The target is an aminoacyl-tRNA synthetase class I anticodon-binding domain-containing protein from Verrucomicrobiota.

Target sequence: MRDGRSAKSGITAFEAVEKLCQRYASLADWTHPALDAALRALALESGVKAAALIHPCRVAVSGKAGGPSLFHLLEVLGRDRVLNRLATARERLKLND

Starting binder sequence: SPGDTLSPEQAEQMLSFMRIAKVIFAKTEEDAKILQKYIDLFIEAVEKGDPKGAYRYSSEFFGYVGKLA

Computed backbone of the complex, before any changes:
């Protein structure tokens, strides 16, 4: 059962993290412009605002509500660490729906 | 300062962040209860029109999350 926030954003946090896991796993260039473009393309494909992907991603990879540009953070953290943190978040969100 | 006001939209966004972080980082029932207490205090502060309290409780929430992360 979805809460009212998923209707406002168009997807759940679980769906956002799952989609980002899949998209970033296949990303050729791990640079902030490429990470930004991939997220925006995914948002368009999913029919949601970029914020619906950005916000859960930032919480998942940093444990924080705010901070500097997400995409610079993802670049600095690196592919392996980001994908591991997204996978961990996906698993926890799956169990809590 | 910026902590003197909190729009309904800002409050709702912060609450969404807190709920997501609770799910991701609360590994034990005790941690979940502590994080839920901060969420409840945040909500109460927002309902009372106390933006400084709301900012304090969200800050304490994410401070606790930082210990878990």
């Amino acid at each position: 059962m979805r809460d009212g926030r998923s209707a406002k954003s168009g997807i759940t946090a679980f769906e956002a993290v799952e989609k980002l896991c899949q998209r970033y796993a296949s990303l050729a260039d791990w640079t902030h412009p490429a990470l930004d473009a991939a997220l925006r393309a995914l948002a368009l494909e999913s029919g949601v605002k970029a914020a619906a992907l950005i916000h859960p991603c930032r919480v998942a990879v940093s444990g924080k509500a705010g901070g500097p540009s997400l995409f610079h953070l993802l670049e600095v953290l690196g592919r392996d660490r980001v994908l591991n943190r997204l996978a961990t978040a996906r698993e926890r969100l799956k169990l809590n729906d | 300062s910026p902590g003197d006001t909190l729009s309904p939209e800002q409050a709702e966004q912060m609450l969404s962040f807190m709920r997501i972080a609770k799910v991701i980082f609360a590994k034990t029932e005790e941690d979940a209860k502590i994080l839920q207490k901060y969420i409840d205090l945040f909500i109460e502060a927002v309902e009372k029109g106390d933006p400084k309290g709301a900012y304090r409780y969200s800050s304490e929430f994410f401070g606790y999350v930082g210990k878990l992360a």

All structures and binding changes described here are a computational model's predictions, not experimental observations.

The first variant, Phe62Trp, leaves predicted binding essentially unchanged. In the binder's third helix, Phe62 lies against target Gly63, Lys64 and Ala65, a loop segment. The larger tryptophan keeps those contacts and reaches target Val59, but binder Gln13 loses its hydrogen bond to target His55, and binder Met14 and Phe17 lose contact with target Ala65 and Val59, respectively. Gain and losses may cancel. The starting design remains the baseline, the best design so far.

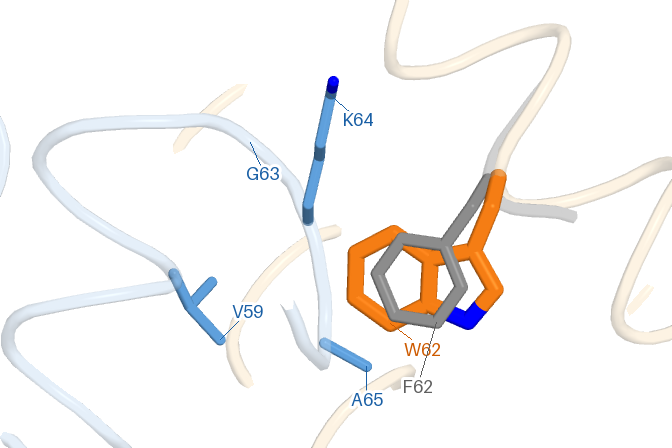
Phe62Trp beside target Val59, Gly63, Lys64 and Ala65, with the old side chain in gray, the new one in orange and target residues in blue. Throughout, dashed lines are the polar contacts of just the one model drawn; the description keeps to bonds found in a majority of the models.

With Leu15Phe, in the first helix, the modelled interaction stays about the same. Neither side chain makes steady contact with the target, so the added hydrophobic surface probably goes unused. A salt bridge appears between binder Arg19 and target Asp97 without evident benefit, and Leu15 stays.

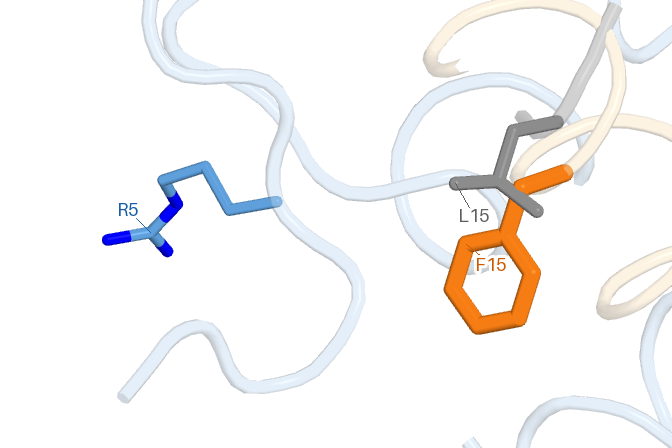
Leu15Phe, shown with target Arg5.

Phe62Leu is predicted to diminish binding sharply. Where the ring rested on the target's Gly63–Ala65 loop, there are now no reliable contacts to read, because the model cannot place the binder with confidence. Leucine is hydrophobic but smaller and branched, which suggests that this loop needs a broad, flat partner.

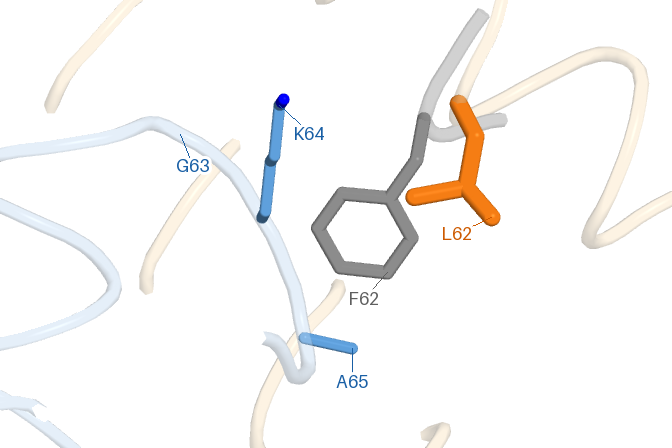
Phe62Leu next to target Gly63, Lys64 and Ala65.

Phe17Val, in the first helix, outperforms the baseline in silico. Valine touches target His55, Val59 and Ala65, just as phenylalanine did, so the contacts alone do not explain the gain. Possibly the site is tight and a short side chain lets the helix settle more comfortably. This variant becomes the baseline.

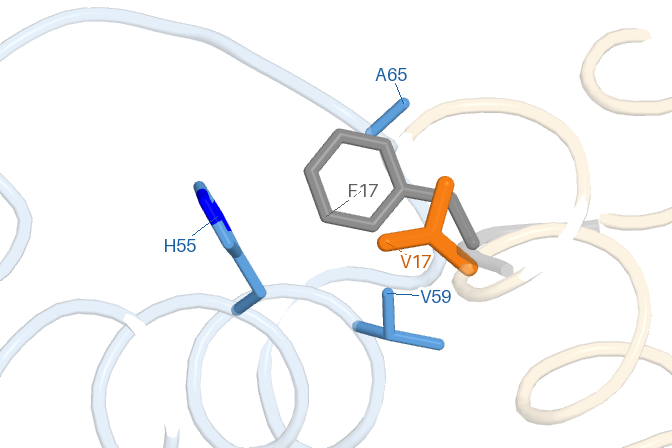
Phe17Val with target His55, Val59 and Ala65.

The modelled interaction gets much weaker with Met14Tyr. The flexible methionine, also in the first helix, lies against target Ala65, whereas tyrosine finds no steady contact. A rigid, bulky ring may be unable to fit where methionine can bend, though one small lost contact hardly accounts for so large a drop. Met14 is retained.

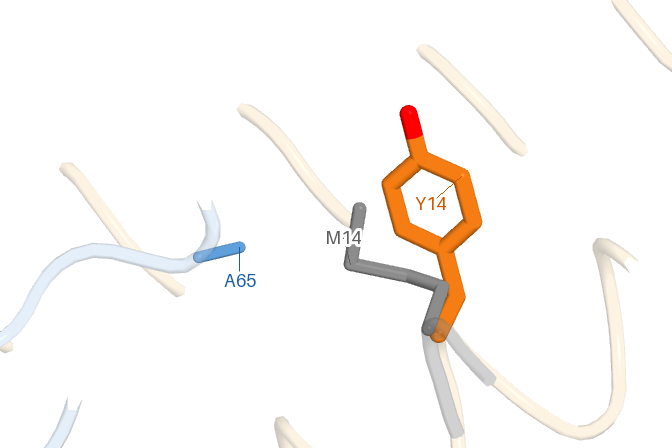
Met14Tyr near target Ala65.

Phe62Asn underperforms by a wide margin in silico. As with leucine, the phenylalanine's fit against target Gly63, Lys64 and Ala65 gives way to an uncertain placement of the binder. Asparagine is both short and polar, and presumably cannot replace the surface that the ring lays over the loop.

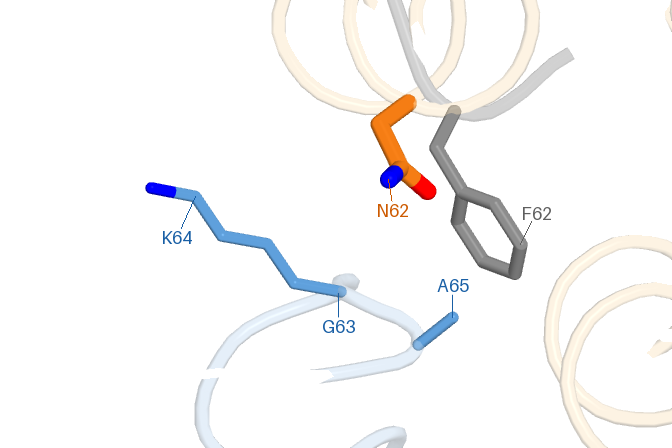
Phe62Asn alongside target Gly63, Lys64 and Ala65.

Predicted binding is improved by Phe61His, in the third helix. Neither residue touches the target steadily, so there is no direct interface explanation. The smaller, more polar ring might alter how the binder's helices sit together or how neighbouring Phe62 is presented, but that is conjecture. His61 joins Val17 in the baseline.

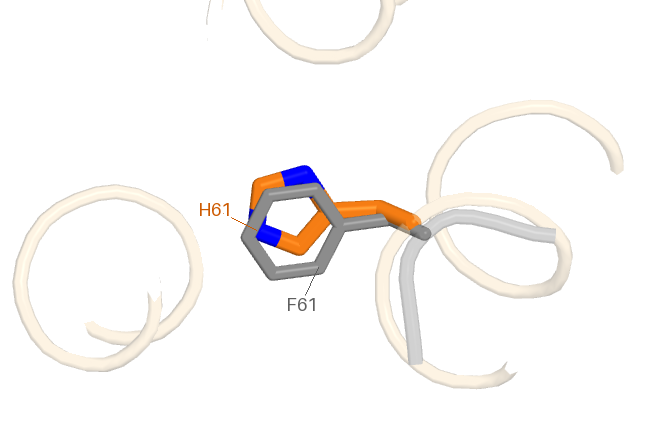
Phe61His, with no target residue close enough to be drawn.

Lys27Pro, in the loop after the first helix, makes the modelled interaction weaker. Lysine only grazes target Arg92, and proline makes no steady contact. The loss that probably matters more is the hydrogen bond between the backbone of binder Val23 and that arginine. Proline restricts the main chain and lacks an amide hydrogen, so it may distort the end of the helix. The edit is dropped.

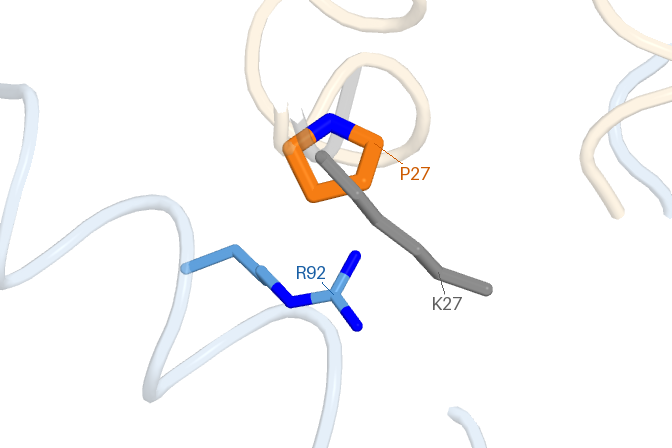
Lys27Pro close to target Arg92.

For Ile20Phe, predicted binding is greatly reduced. Ile20, in the first helix, nestles among target Ala13, Pro56 and Val59. Phenylalanine keeps these contacts and extends to target Leu93, yet the backbone hydrogen bond from binder Val23 to target Arg92 disappears. The likely reading is that the ring overfills a hydrophobic site and nudges the helix out of position, so Ile20 stays.

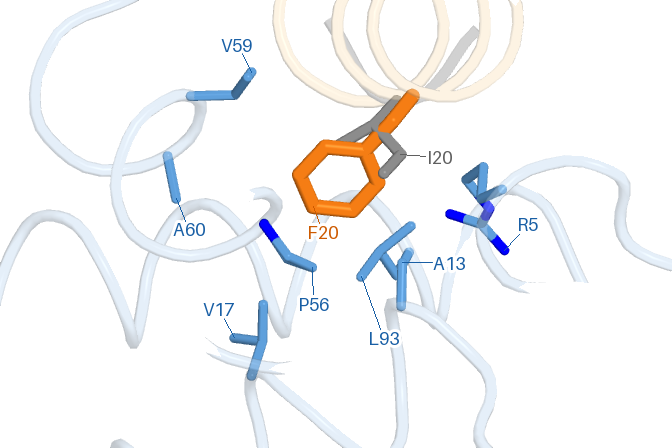
Ile20Phe amid target Arg5, Ala13, Val17, Pro56, Val59, Ala60 and Leu93.

Phe62Met underperforms the baseline in silico. Methionine touches target Lys64 and Ala65, as phenylalanine does in this baseline, but binder Met14 loses target Ala65 and binder Ile20 loses target Pro56. A long, flexible chain can apparently reach the loop without supporting the rest of the interface as well as the ring does.

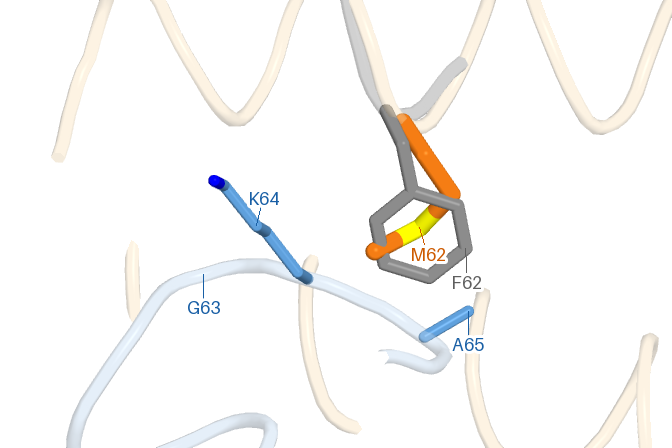
Phe62Met by target Gly63, Lys64 and Ala65.

Phe62Tyr is predicted to diminish binding. The ring still meets target Lys64 and Ala65, while binder Met14 again loses target Ala65. Size alone is an unlikely cause, since tryptophan is tolerated in the starting design; the hydroxyl may instead put a polar group where it is poorly accommodated. Phe62 is kept.

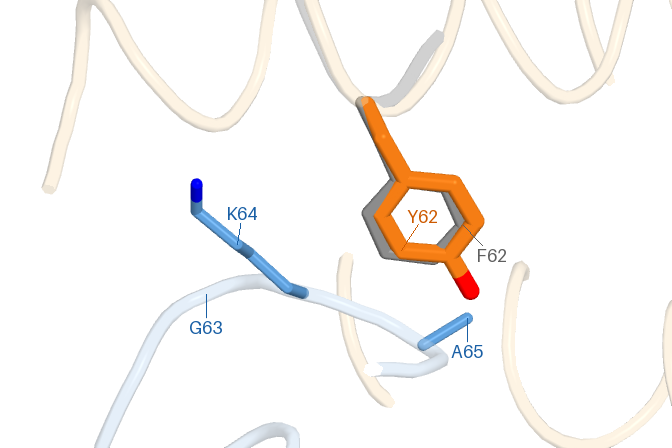
Phe62Tyr against target Gly63, Lys64 and Ala65.

With Val17Asp, the modelled interaction gets stronger. Aspartate keeps valine's contacts with target Val59 and Ala65 but gives up His55, and binder Met14 no longer touches target Ala65. No new salt bridge or hydrogen bond explains the gain. Aspartate is short, like valine, and its negative charge may suit a target face that carries several lysines and arginines. Asp17 goes into the baseline alongside His61.

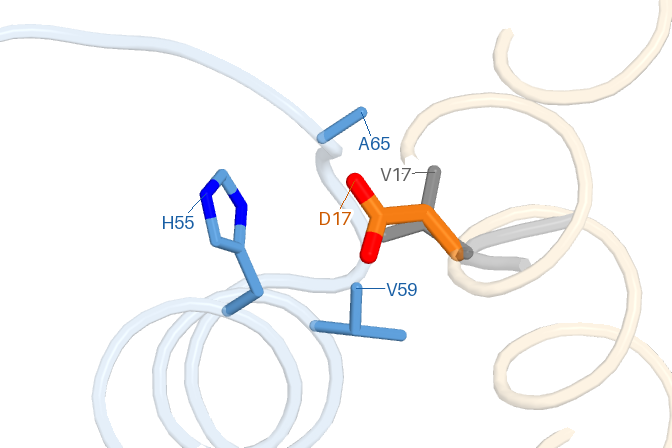
Val17Asp facing target His55, Val59 and Ala65.

Lys27Ser has no appreciable effect on predicted binding. Serine, like lysine, only brushes target Arg92. The long, charged side chain therefore seems dispensable, which fits the idea that proline's cost comes from the backbone. The baseline keeps Lys27.

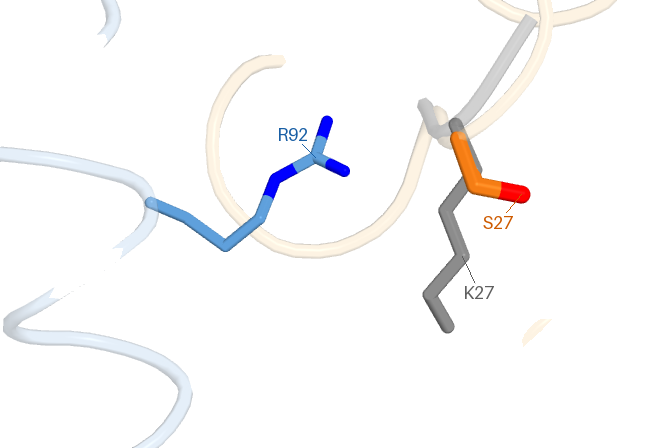
Lys27Ser, shown with target Arg92.

Predicted binding is reduced by Asp17Gln. Glutamine keeps the contacts with target Val59 and Ala65, regains His55 and forms a hydrogen bond to the backbone of target Ala65, so a richer set of contacts is no guarantee of a better design. Its extra length and the loss of charge could each contribute. Since valine also beats phenylalanine here, a preference for short side chains is the simplest common thread. Asp17 remains.

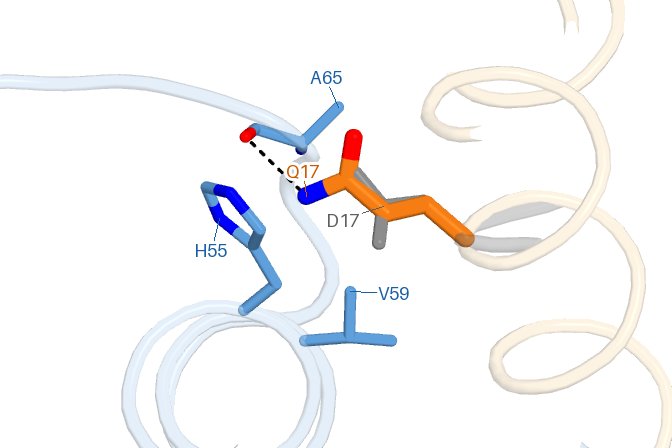
Asp17Gln next to target His55, Val59 and Ala65.

Glu9Asp, near the start of the first helix, performs on a par with the baseline in silico. Glutamate forms a salt bridge with target Lys8, while the shorter aspartate keeps the charge but makes no steady contact. That bridge probably contributes little, as is common for ion pairs exposed to water. The edit is not carried forward.

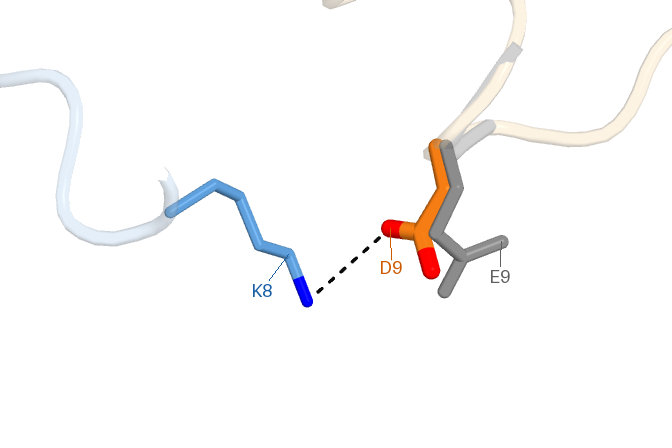
Glu9Asp near target Lys8.

The modelled interaction gets far weaker with Ile24Phe. Toward the end of the first helix, Ile24 fits against target Ala60, Ala89 and Leu93; with phenylalanine, the model no longer settles on a reliable binding arrangement. As at position 20, a hydrophobic site that suits isoleucine seems to have no room for an aromatic ring.

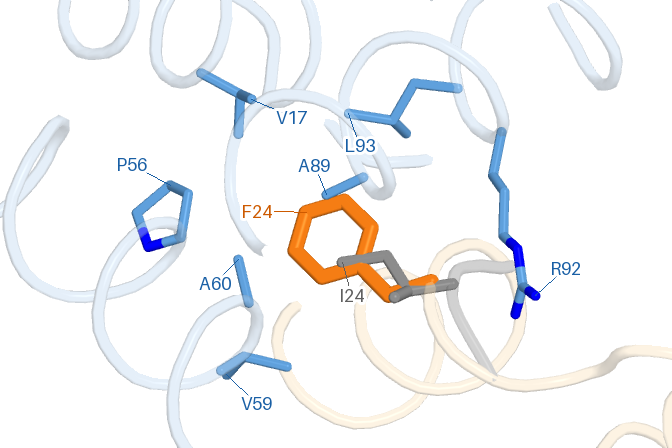
Ile24Phe among target Val17, Pro56, Val59, Ala60, Ala89, Arg92 and Leu93.

The best design overall is Phe17Asp/Phe61His, with position 17 reached by way of valine. It far outperforms the starting design in silico, and its interface is predicted with confidence.

Final binder sequence: SPGDTLSPEQAEQMLSDMRIAKVIFAKTEEDAKILQKYIDLFIEAVEKGDPKGAYRYSSEHFGYVGKLA

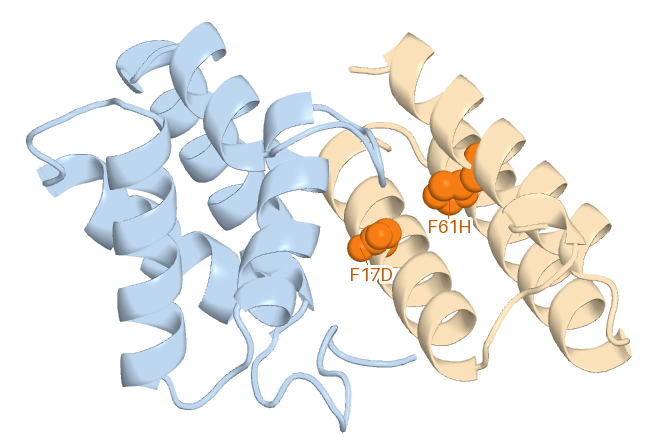
The final complex, with the target in pale blue, the binder in pale orange and the side chains that differ from the start as orange spheres.

The predictions favor a binder whose first helix lays closely fitting hydrophobic side chains against the target's helices. Binder Ile20 meets target Ala13, Pro56 and Val59, and binder Ile24 meets target Ala60, Ala89 and Leu93; phenylalanine is heavily penalized at either position. Binder Val23, against target Arg92, Leu93 and Asn96, and binder Phe25, against target Val59 and Gly63, extend this patch, though neither is varied here. The backbones of binder Val23 and Ala26 hydrogen-bond to target Arg92, and the geometry of this stretch appears worth protecting: serine is acceptable at position 27, but proline is best avoided.

The target's Gly63–Ala65 loop is covered by binder Phe62 and Val65. At position 62 the predictions favor a large, mostly nonpolar ring, with phenylalanine and tryptophan comparable, methionine and tyrosine poorer, and leucine and asparagine much poorer. Binder position 17, facing target Val59 and Ala65, does best with a short side chain, aspartate above the others tried. Methionine is strongly preferred to tyrosine at position 14, and histidine to phenylalanine more modestly at position 61, although neither steadily touches the target in the final design. The edits at positions 9 and 15 make little difference. Across the interface, the predictions favor side chains sized to their sites, and extra bulk or an added contact does not by itself help.